User: The target is an HTH MerR-type domain-containing protein from Bacillota, possibly just one domain of it: MYTIKEVSQKLDLSYHTIRYYTDIGLVPPVERDEHNNRLFSEQALNWLQGIKNLKRSGMSIKLLQKYVALCLYGEGTTLDRYDIILKQKEIIAEKLAEVQECADFLASKQRYYEEVLAGKQADRTNPNNW

The starting binder is an antibody Fv: VH: QVQLQESGPGLVAPSQSLSITCTVSGFSLTSYRVNWVRQPPGKGLEWLGMILYFGNAYYNSALKSRLSISKDNSKSQVFLKMNSLHTDDTARYYCARMDISKMGYWGQGTTVTVSS VL: DIVLTQSPASLSASVGETVTITCRASGNINILLAWYQQKQGKSPQLLVYYADFLGDGVPSRFSGSGSGTQYSLKINSLQPDDFGSYYCQHSNDYTSTFGGGTKLEIK

Predicted structure:
Amino acid sequence: MYTIKEVSQKLDLSYHTIRYYTDIGLVPPVERDEHNNRLFSEQALNWLQGIKNLKRSGMSIKLLQKYVALCLYGEGTTLDRYDIILKQKEIIAEKLAEVQECADFLASKQRYYEEVLAGKQADRTNPNNW
Amino acid sequence: QVQLQESGPGLVAPSQSLSITCTVSGFSLTSYRVNWVRQPPGKGLEWLGMILYFGNAYYNSALKSRLSISKDNSKSQVFLKMNSLHTDDTARYYCARMDISKMGYWGQGTTVTVSS
Amino acid sequence: DIVLTQSPASLSASVGETVTITCRASGNINILLAWYQQKQGKSPQLLVYYADFLGDGVPSRFSGSGSGTQYSLKINSLQPDDFGSYYCQHSNDYTSTFGGGTKLEIK
């Protein structure tokens, strides 16, 4: 069992975020010690990592709550859960392409400035001199 | 632009077979499910079946002995076949793209009349 | 198979009124409930999915609610363009069904 401090350190999530996710039903029921502190199993830790990853991919809290509700219902929701993941994969793939374009631009700028610094072309960056 | 368009025979005799083609564009049949729905004149919507991304098909239990749904991913086409037609099969037939339990994009539908 | 019972089957209302259409399922459908609008001569259009998510571009005067076996579609401040037929739809991994429909007519 893990304390909230240990979960926070392992998953790089704030105490506030962990409590929030627990309170809105994104995490399976957690045990509590005699002082009412939350205790997380290894399975709960892995589940929270999954929730963090889905949220980071851009899934809204509202959709994430539906996804968890479908998981808890069990049989009869598997295709819907797959659809949600497939749609989110498509969304994040578009974001990855956008980031790749940014990286390509910076690589092009690096090559330009290397030529300028090597004396192979003039510095044309200042728009006042266009 | 997501689009679906049904193409069917118009008029078919009873006891014969119906074949309708749904041609899709703007999405891949490997990423979305496609449903078939019909509507008899003046009546409500009736789900006929669906085809999954993986090619498996599922059918309305009352009609499954007469239905076949298939697709060709490379041609972006989904096919509906219904055998042993009755006059009660007269309807407007739709295909619709489905994801996350919603049919967000529908074809315009094609009317099929079953009459001697 | 799940049977969906819509009520009322027909409804008359005036522009500006608020109406509610209900859909009762013969068994628990796990929030897998959508609502569609169909105007005469047109294809159905999605309004709501997962019981209470609005479809893209759907006005906020439409709202869905419910859980278990009882679901509702509410239309606030009816507009002239809202008159037509409404269908609930349930789906799971293997099957889908529609309700019998509700015709919303101008009074």

Where do they meet?

Expert: Every structure and outcome here is a computed prediction, with no binding measurements behind it. Numbering runs sequentially along each chain. H: and L: mark the binder's heavy and light chains, and residues without a prefix are the target's.

The site spans two helices and the loop between them. On the first helix, L:Asp52 forms a salt bridge with Lys66, while L:Ile31, L:Tyr50 and L:Phe53 pack around that lysine. L:Asp93 hydrogen-bonds to the backbone where the loop enters the second helix. There, H:Arg33 and H:Leu52 cover Leu79, H:Ser101 hydrogen-bonds to Asp80, and H:Arg33, H:Tyr53 and the backbone of H:Ile100 converge on Asp83.

User: Is predicted binding better after H:D99S, or not?

Expert: Better, yes, and this becomes the working design. In CDR-H3, the aspartate grazes Asp83 and Lys87, whereas serine grazes only Asp83. Removing a negative charge beside an acidic patch plausibly eases repulsion. Elsewhere, L:Tyr94 meets Leu79, and CDR-L3 gives up some contact with Gly76 through Thr78.

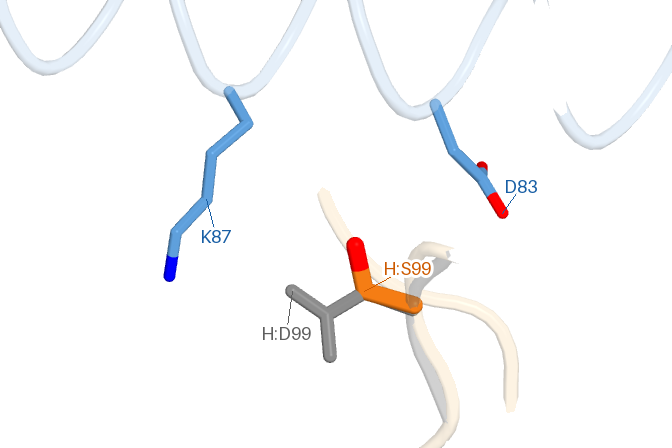
H:D99S beside Asp83 and Lys87, with the old side chain gray, the new one orange and target residues blue. Only one of the repeated predictions is pictured each time, with dashes for its possible hydrogen bonds; some don't hold up in repeat predictions, and the text doesn't count them.

User: What would you anticipate from L:D52N?

Expert: A decline in predicted binding, so the aspartate stays. This CDR-L2 replacement turns the salt bridge with Lys66 into a hydrogen bond. Asparagine is nearly the same size but neutral, which suggests that the charge matters.

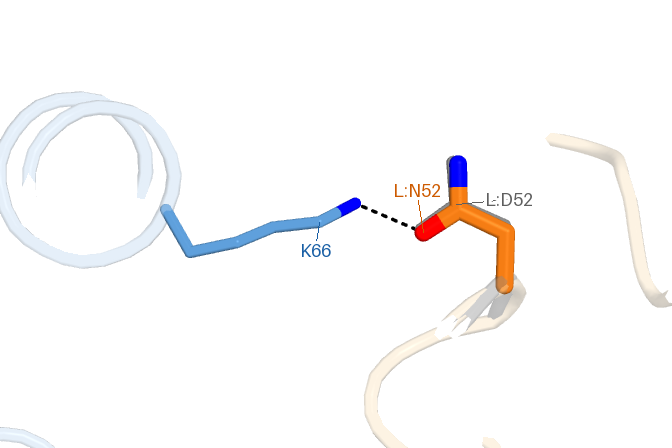
L:D52N with the target's Lys66.

User: Does H:S99A/L:Y94M strengthen the binder's hold?

Expert: No, modelled binding gets weaker, and neither replacement is kept. Alanine skims Asp83 as serine does, and methionine in CDR-L3 takes over the tyrosine's packing against Leu79. Both remove a hydroxyl, but the contacts neither explain the decline nor show which is responsible.

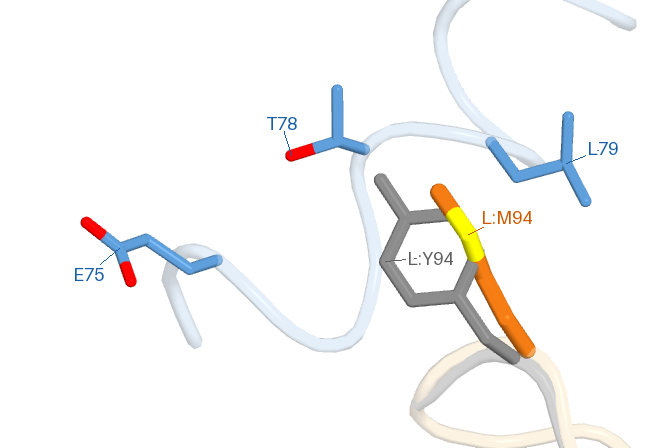
L:Y94M with Glu75, Thr78 and Leu79.

User: Is binding expected to be better after H:I100L/L:F53L?

Expert: Yes, it is predicted to be better, and both join H:D99S in the working design. In CDR-H3, H:Leu100 keeps the backbone hydrogen bond to Asp83 and the packing against Asp83 and Ile84, and also reaches Lys87. In CDR-L2, the smaller L:Leu53 stays against Lys62 and Lys66 but leaves Leu63.

H:Tyr53 gains a hydrogen bond to the Leu79 backbone and L:Asp93 recovers its contacts at Thr77 and Thr78, while L:Leu32 leaves Thr77 and L:Tyr94 leaves Leu79. Leucine branches farther from the backbone than isoleucine and may fit the second helix better, but the gain belongs to the pair.

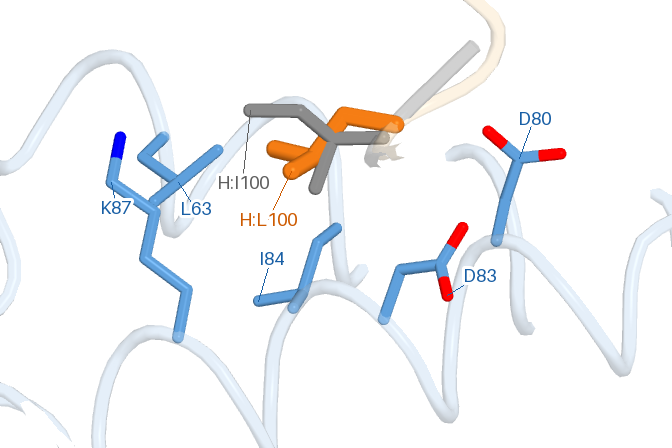
H:I100L among Leu63, Asp80, Asp83, Ile84 and Lys87.

User: If you tried L:N30W, what outcome would you expect?

Expert: Essentially no change in predicted binding, so it is not carried forward. This CDR-L1 position rests against Tyr73 either way, and the much larger ring finds no new partner. A hydrogen bond appears between L:Tyr94 and Glu75 without evident benefit.

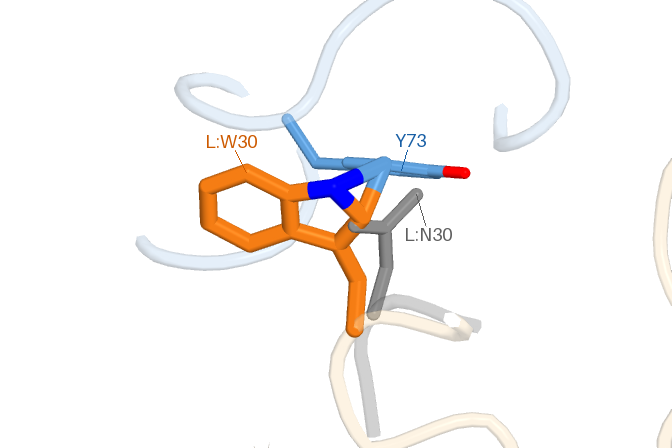
L:N30W next to Tyr73.

User: Does L:D52S/L:N92Q tighten the hold on the target?

Expert: No, predicted binding gets much weaker, and the pair is dropped. Serine offers Lys66 a hydrogen bond in place of the salt bridge, while glutamine in CDR-L3 lies against Gly76 as asparagine does. H:Tyr53 also loses its hold on Leu79, although L:Tyr50 gains packing with Leu63 and Leu70. The lost charge is a likely contributor, given L:D52N, but the two replacements cannot be separated.

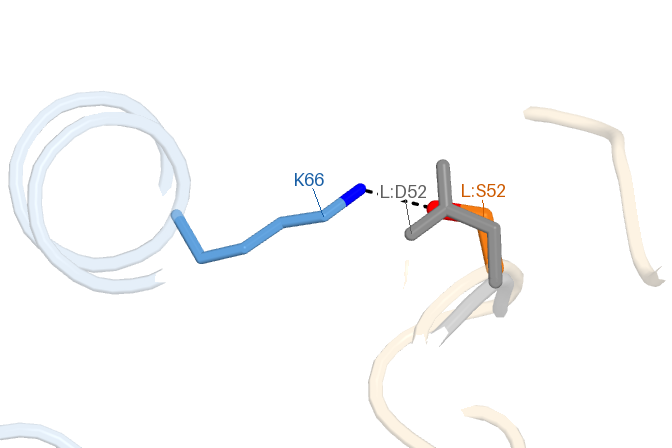
L:D52S with Lys66.

User: Is binding better after H:F54S/L:D52N, or not?

Expert: It is computed to be far worse, so the working design stands. In CDR-H2, the phenylalanine brushes Tyr82, whereas serine has no lasting contact. The Lys66 salt bridge again becomes a hydrogen bond, and L:Ile31 and L:Leu53 slip off Lys66 and Lys62 respectively. The fall is larger than with L:D52N alone, but the working design has changed since then, so the difference cannot be pinned on H:F54S.

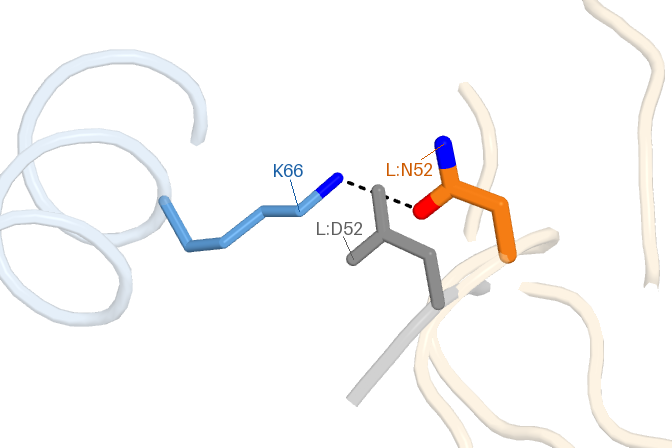
L:D52N, from the paired design, with Lys66.

User: What would you anticipate from L:D52F?

Expert: A decline in modelled binding, and it is set aside. Phenylalanine cannot pair with the charge of Lys66 and finds no stable contact of its own. Lys66 also loses its packing with L:Ile31 and its hydrogen bond with L:Tyr50. New heavy-chain links to Asp80 and Glu90 apparently do not compensate.

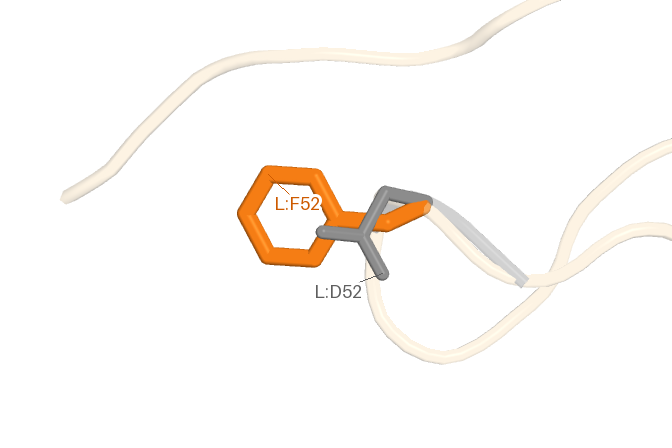
L:D52F with the old binder laid onto the new pose, and no target residue near enough to draw.

User: Does H:F54Y strengthen binding?

Expert: No, predicted binding stays roughly where it is, and phenylalanine remains. Either ring only brushes Tyr82, and the added hydroxyl picks up no partner on the target.

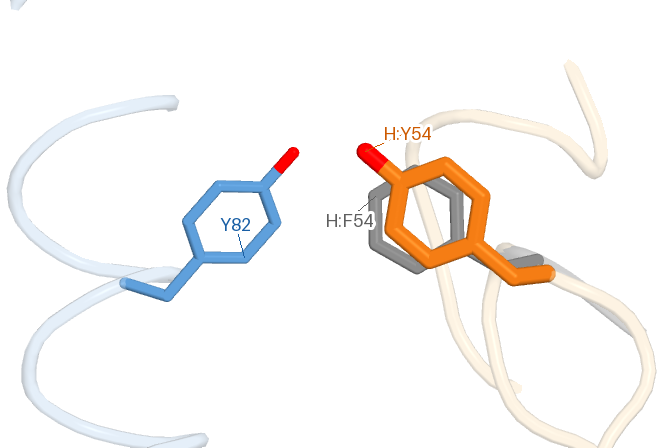
H:F54Y near Tyr82.

User: Is binding better with L:Y49R?

Expert: No, the prediction is far worse, so tyrosine stays. This framework residue lightly touches Lys87, while arginine makes no persistent contact. The hydrogen bonds from L:Tyr50 to Asp80 and from H:Tyr53 to the Leu79 backbone disappear, although H:Arg33 gains a salt bridge with Asp80. The tyrosine may support neighbouring loops, and a positive charge may be unwelcome near Lys87.

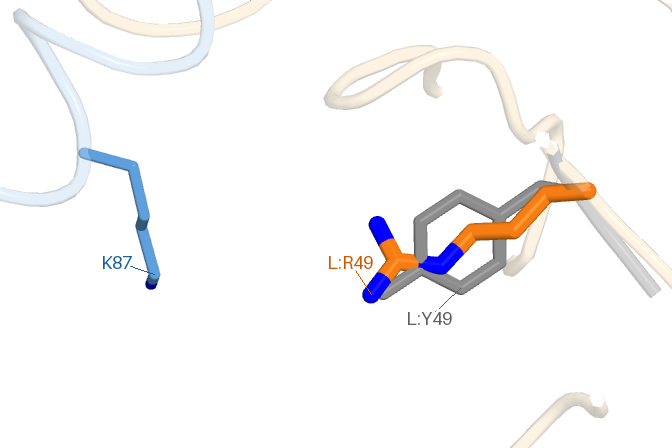
L:Y49R with Lys87.

User: If you tried H:R33H/H:Y53V, what would you expect?

Expert: Essentially no change in computed binding, and neither is adopted. Histidine in CDR-H1 still packs against Leu79, with a hydrogen bond to Asp83 replacing the salt bridge. Valine in CDR-H2 merely grazes Tyr82, giving up the tyrosine's packing across Leu79, Tyr82 and Leu86 and its hydrogen bonds to Leu79 and Asp83. L:Tyr50 gains contact with Leu70, but the contacts do not explain why so much loss costs so little.

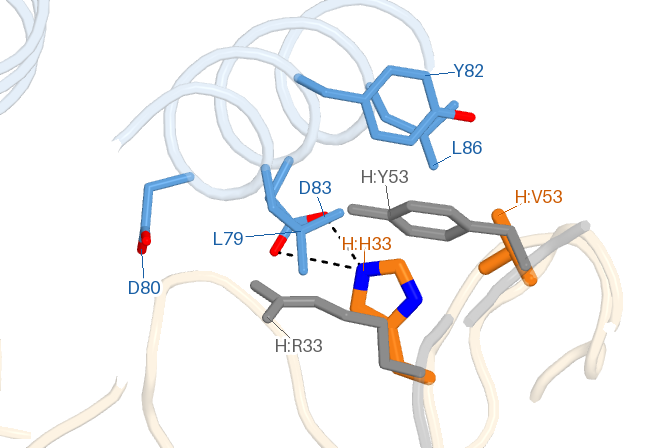
H:R33H/H:Y53V with Leu79, Asp80, Tyr82, Asp83 and Leu86.

User: Does L:N30D give a stronger hold?

Expert: No, modelled binding stays about level, and the working design is unchanged. Aspartate lies against Tyr73 like asparagine, and its charge forms no salt bridge with the target. Nearby, L:Asn28 gains a backbone hydrogen bond to Tyr73, and L:Ile31 trades Tyr73 for Ala69.

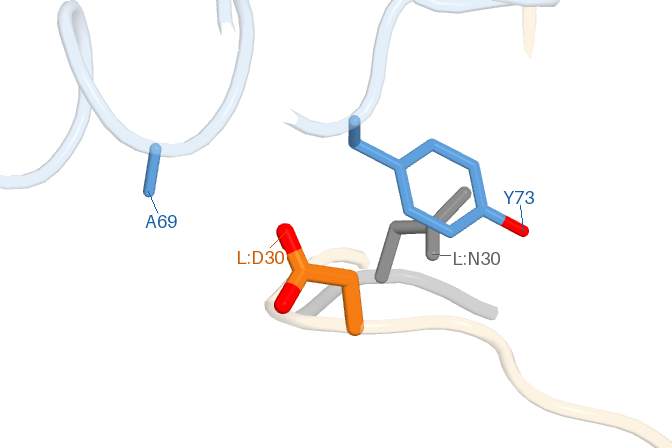
L:N30D with Ala69 and Tyr73.

User: Is binding better after L:N30L, or not?

Expert: Not better; the prediction is about the same, so asparagine stays. Leucine extends the packing from Tyr73 to Ala69 and Leu70. L:Asn28 and L:Tyr94 add hydrogen bonds to Tyr73 and Glu75 respectively, while L:Ile31 leaves Tyr73. The position seems tolerant, with little reward for extra contact.

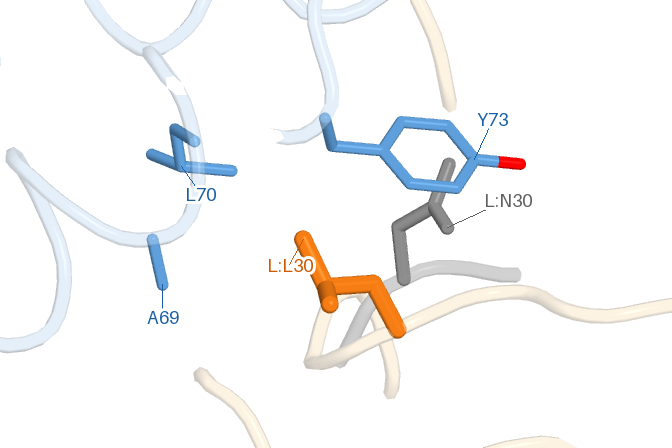
L:N30L with Ala69, Leu70 and Tyr73.

User: What outcome would you anticipate for H:S31A?

Expert: Essentially no change in predicted binding, and it is not kept. Serine and alanine both just reach Leu86 from CDR-H1, so the hydroxyl appears to contribute little.

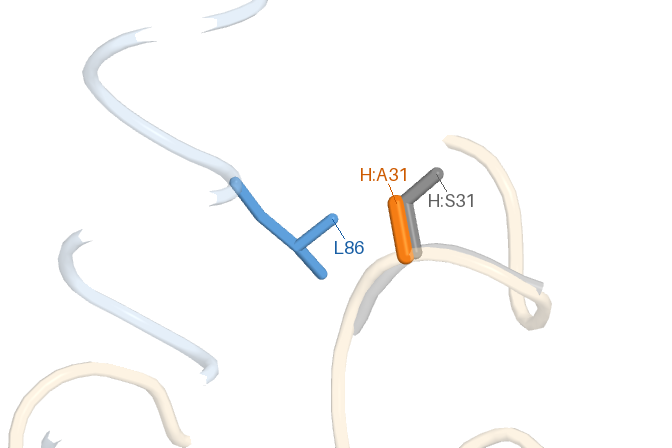
H:S31A near Leu86.

User: Does L:Y50K strengthen the binder's grip?

Expert: No, binding is predicted to weaken greatly, and tyrosine is retained. From CDR-L2, it packs against Lys66, Asp80 and Ile84 and hydrogen-bonds to Asp80, spanning both helices. Lysine keeps the Lys66 contacts and forms a salt bridge with Asp80, but loses the packing on the second helix. H:Tyr53 also comes away from Leu79. A flexible charged chain is probably a poor substitute for a ring filling this space, even with an acidic partner available.

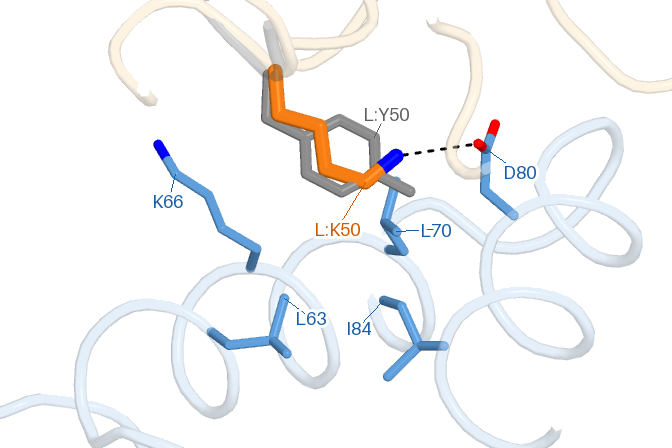
L:Y50K among Leu63, Lys66, Leu70, Asp80 and Ile84.

User: Which design comes out best overall?

Expert: The one carrying H:D99S/H:I100L/L:F53L: VH: QVQLQESGPGLVAPSQSLSITCTVSGFSLTSYRVNWVRQPPGKGLEWLGMILYFGNAYYNSALKSRLSISKDNSKSQVFLKMNSLHTDDTARYYCARMSLSKMGYWGQGTTVTVSS VL: DIVLTQSPASLSASVGETVTITCRASGNINILLAWYQQKQGKSPQLLVYYADLLGDGVPSRFSGSGSGTQYSLKINSLQPDDFGSYYCQHSNDYTSTFGGGTKLEIK

It is predicted to bind far better than the starting design, with moderate confidence in the modelled interface.

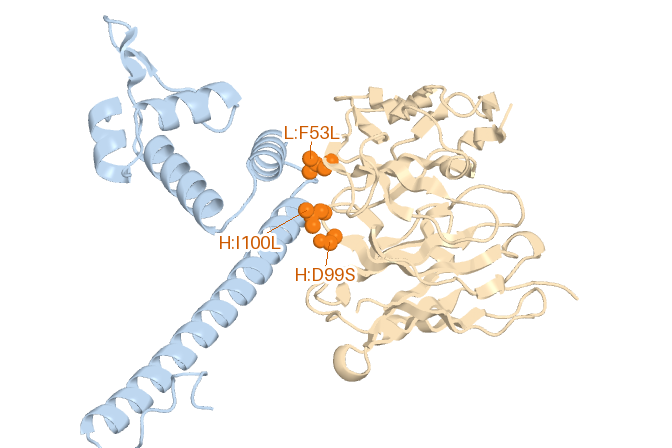
The whole final complex, with the target pale blue, the binder pale orange and the side chains of H:D99S/H:I100L/L:F53L as orange spheres.

User: What does this target want from a binder?

Expert: The predictions favor a negative charge at L:Asp52 facing Lys66, an aromatic ring at L:Tyr50 bridging the helices, and L:Tyr49 beside it. Near Asp83 they favor neutral H:Ser99 over aspartate, and they favor H:Leu100 and L:Leu53 as a pair. The best model also has H:Ser101 bonded to Asp80 and L:Asp93 bonded to the backbone around the loop, though no replacement tests either.

There is latitude at L:Asn30, for alanine at H:Ser31 and for tyrosine at H:Phe54. Even H:R33H/H:Y53V is tolerated, but none of these improves predicted binding.

The predictions argue against neutralizing L:Asp52, against putting arginine at L:Tyr49 or lysine at L:Tyr50, and against combining H:S99A with L:Y94M.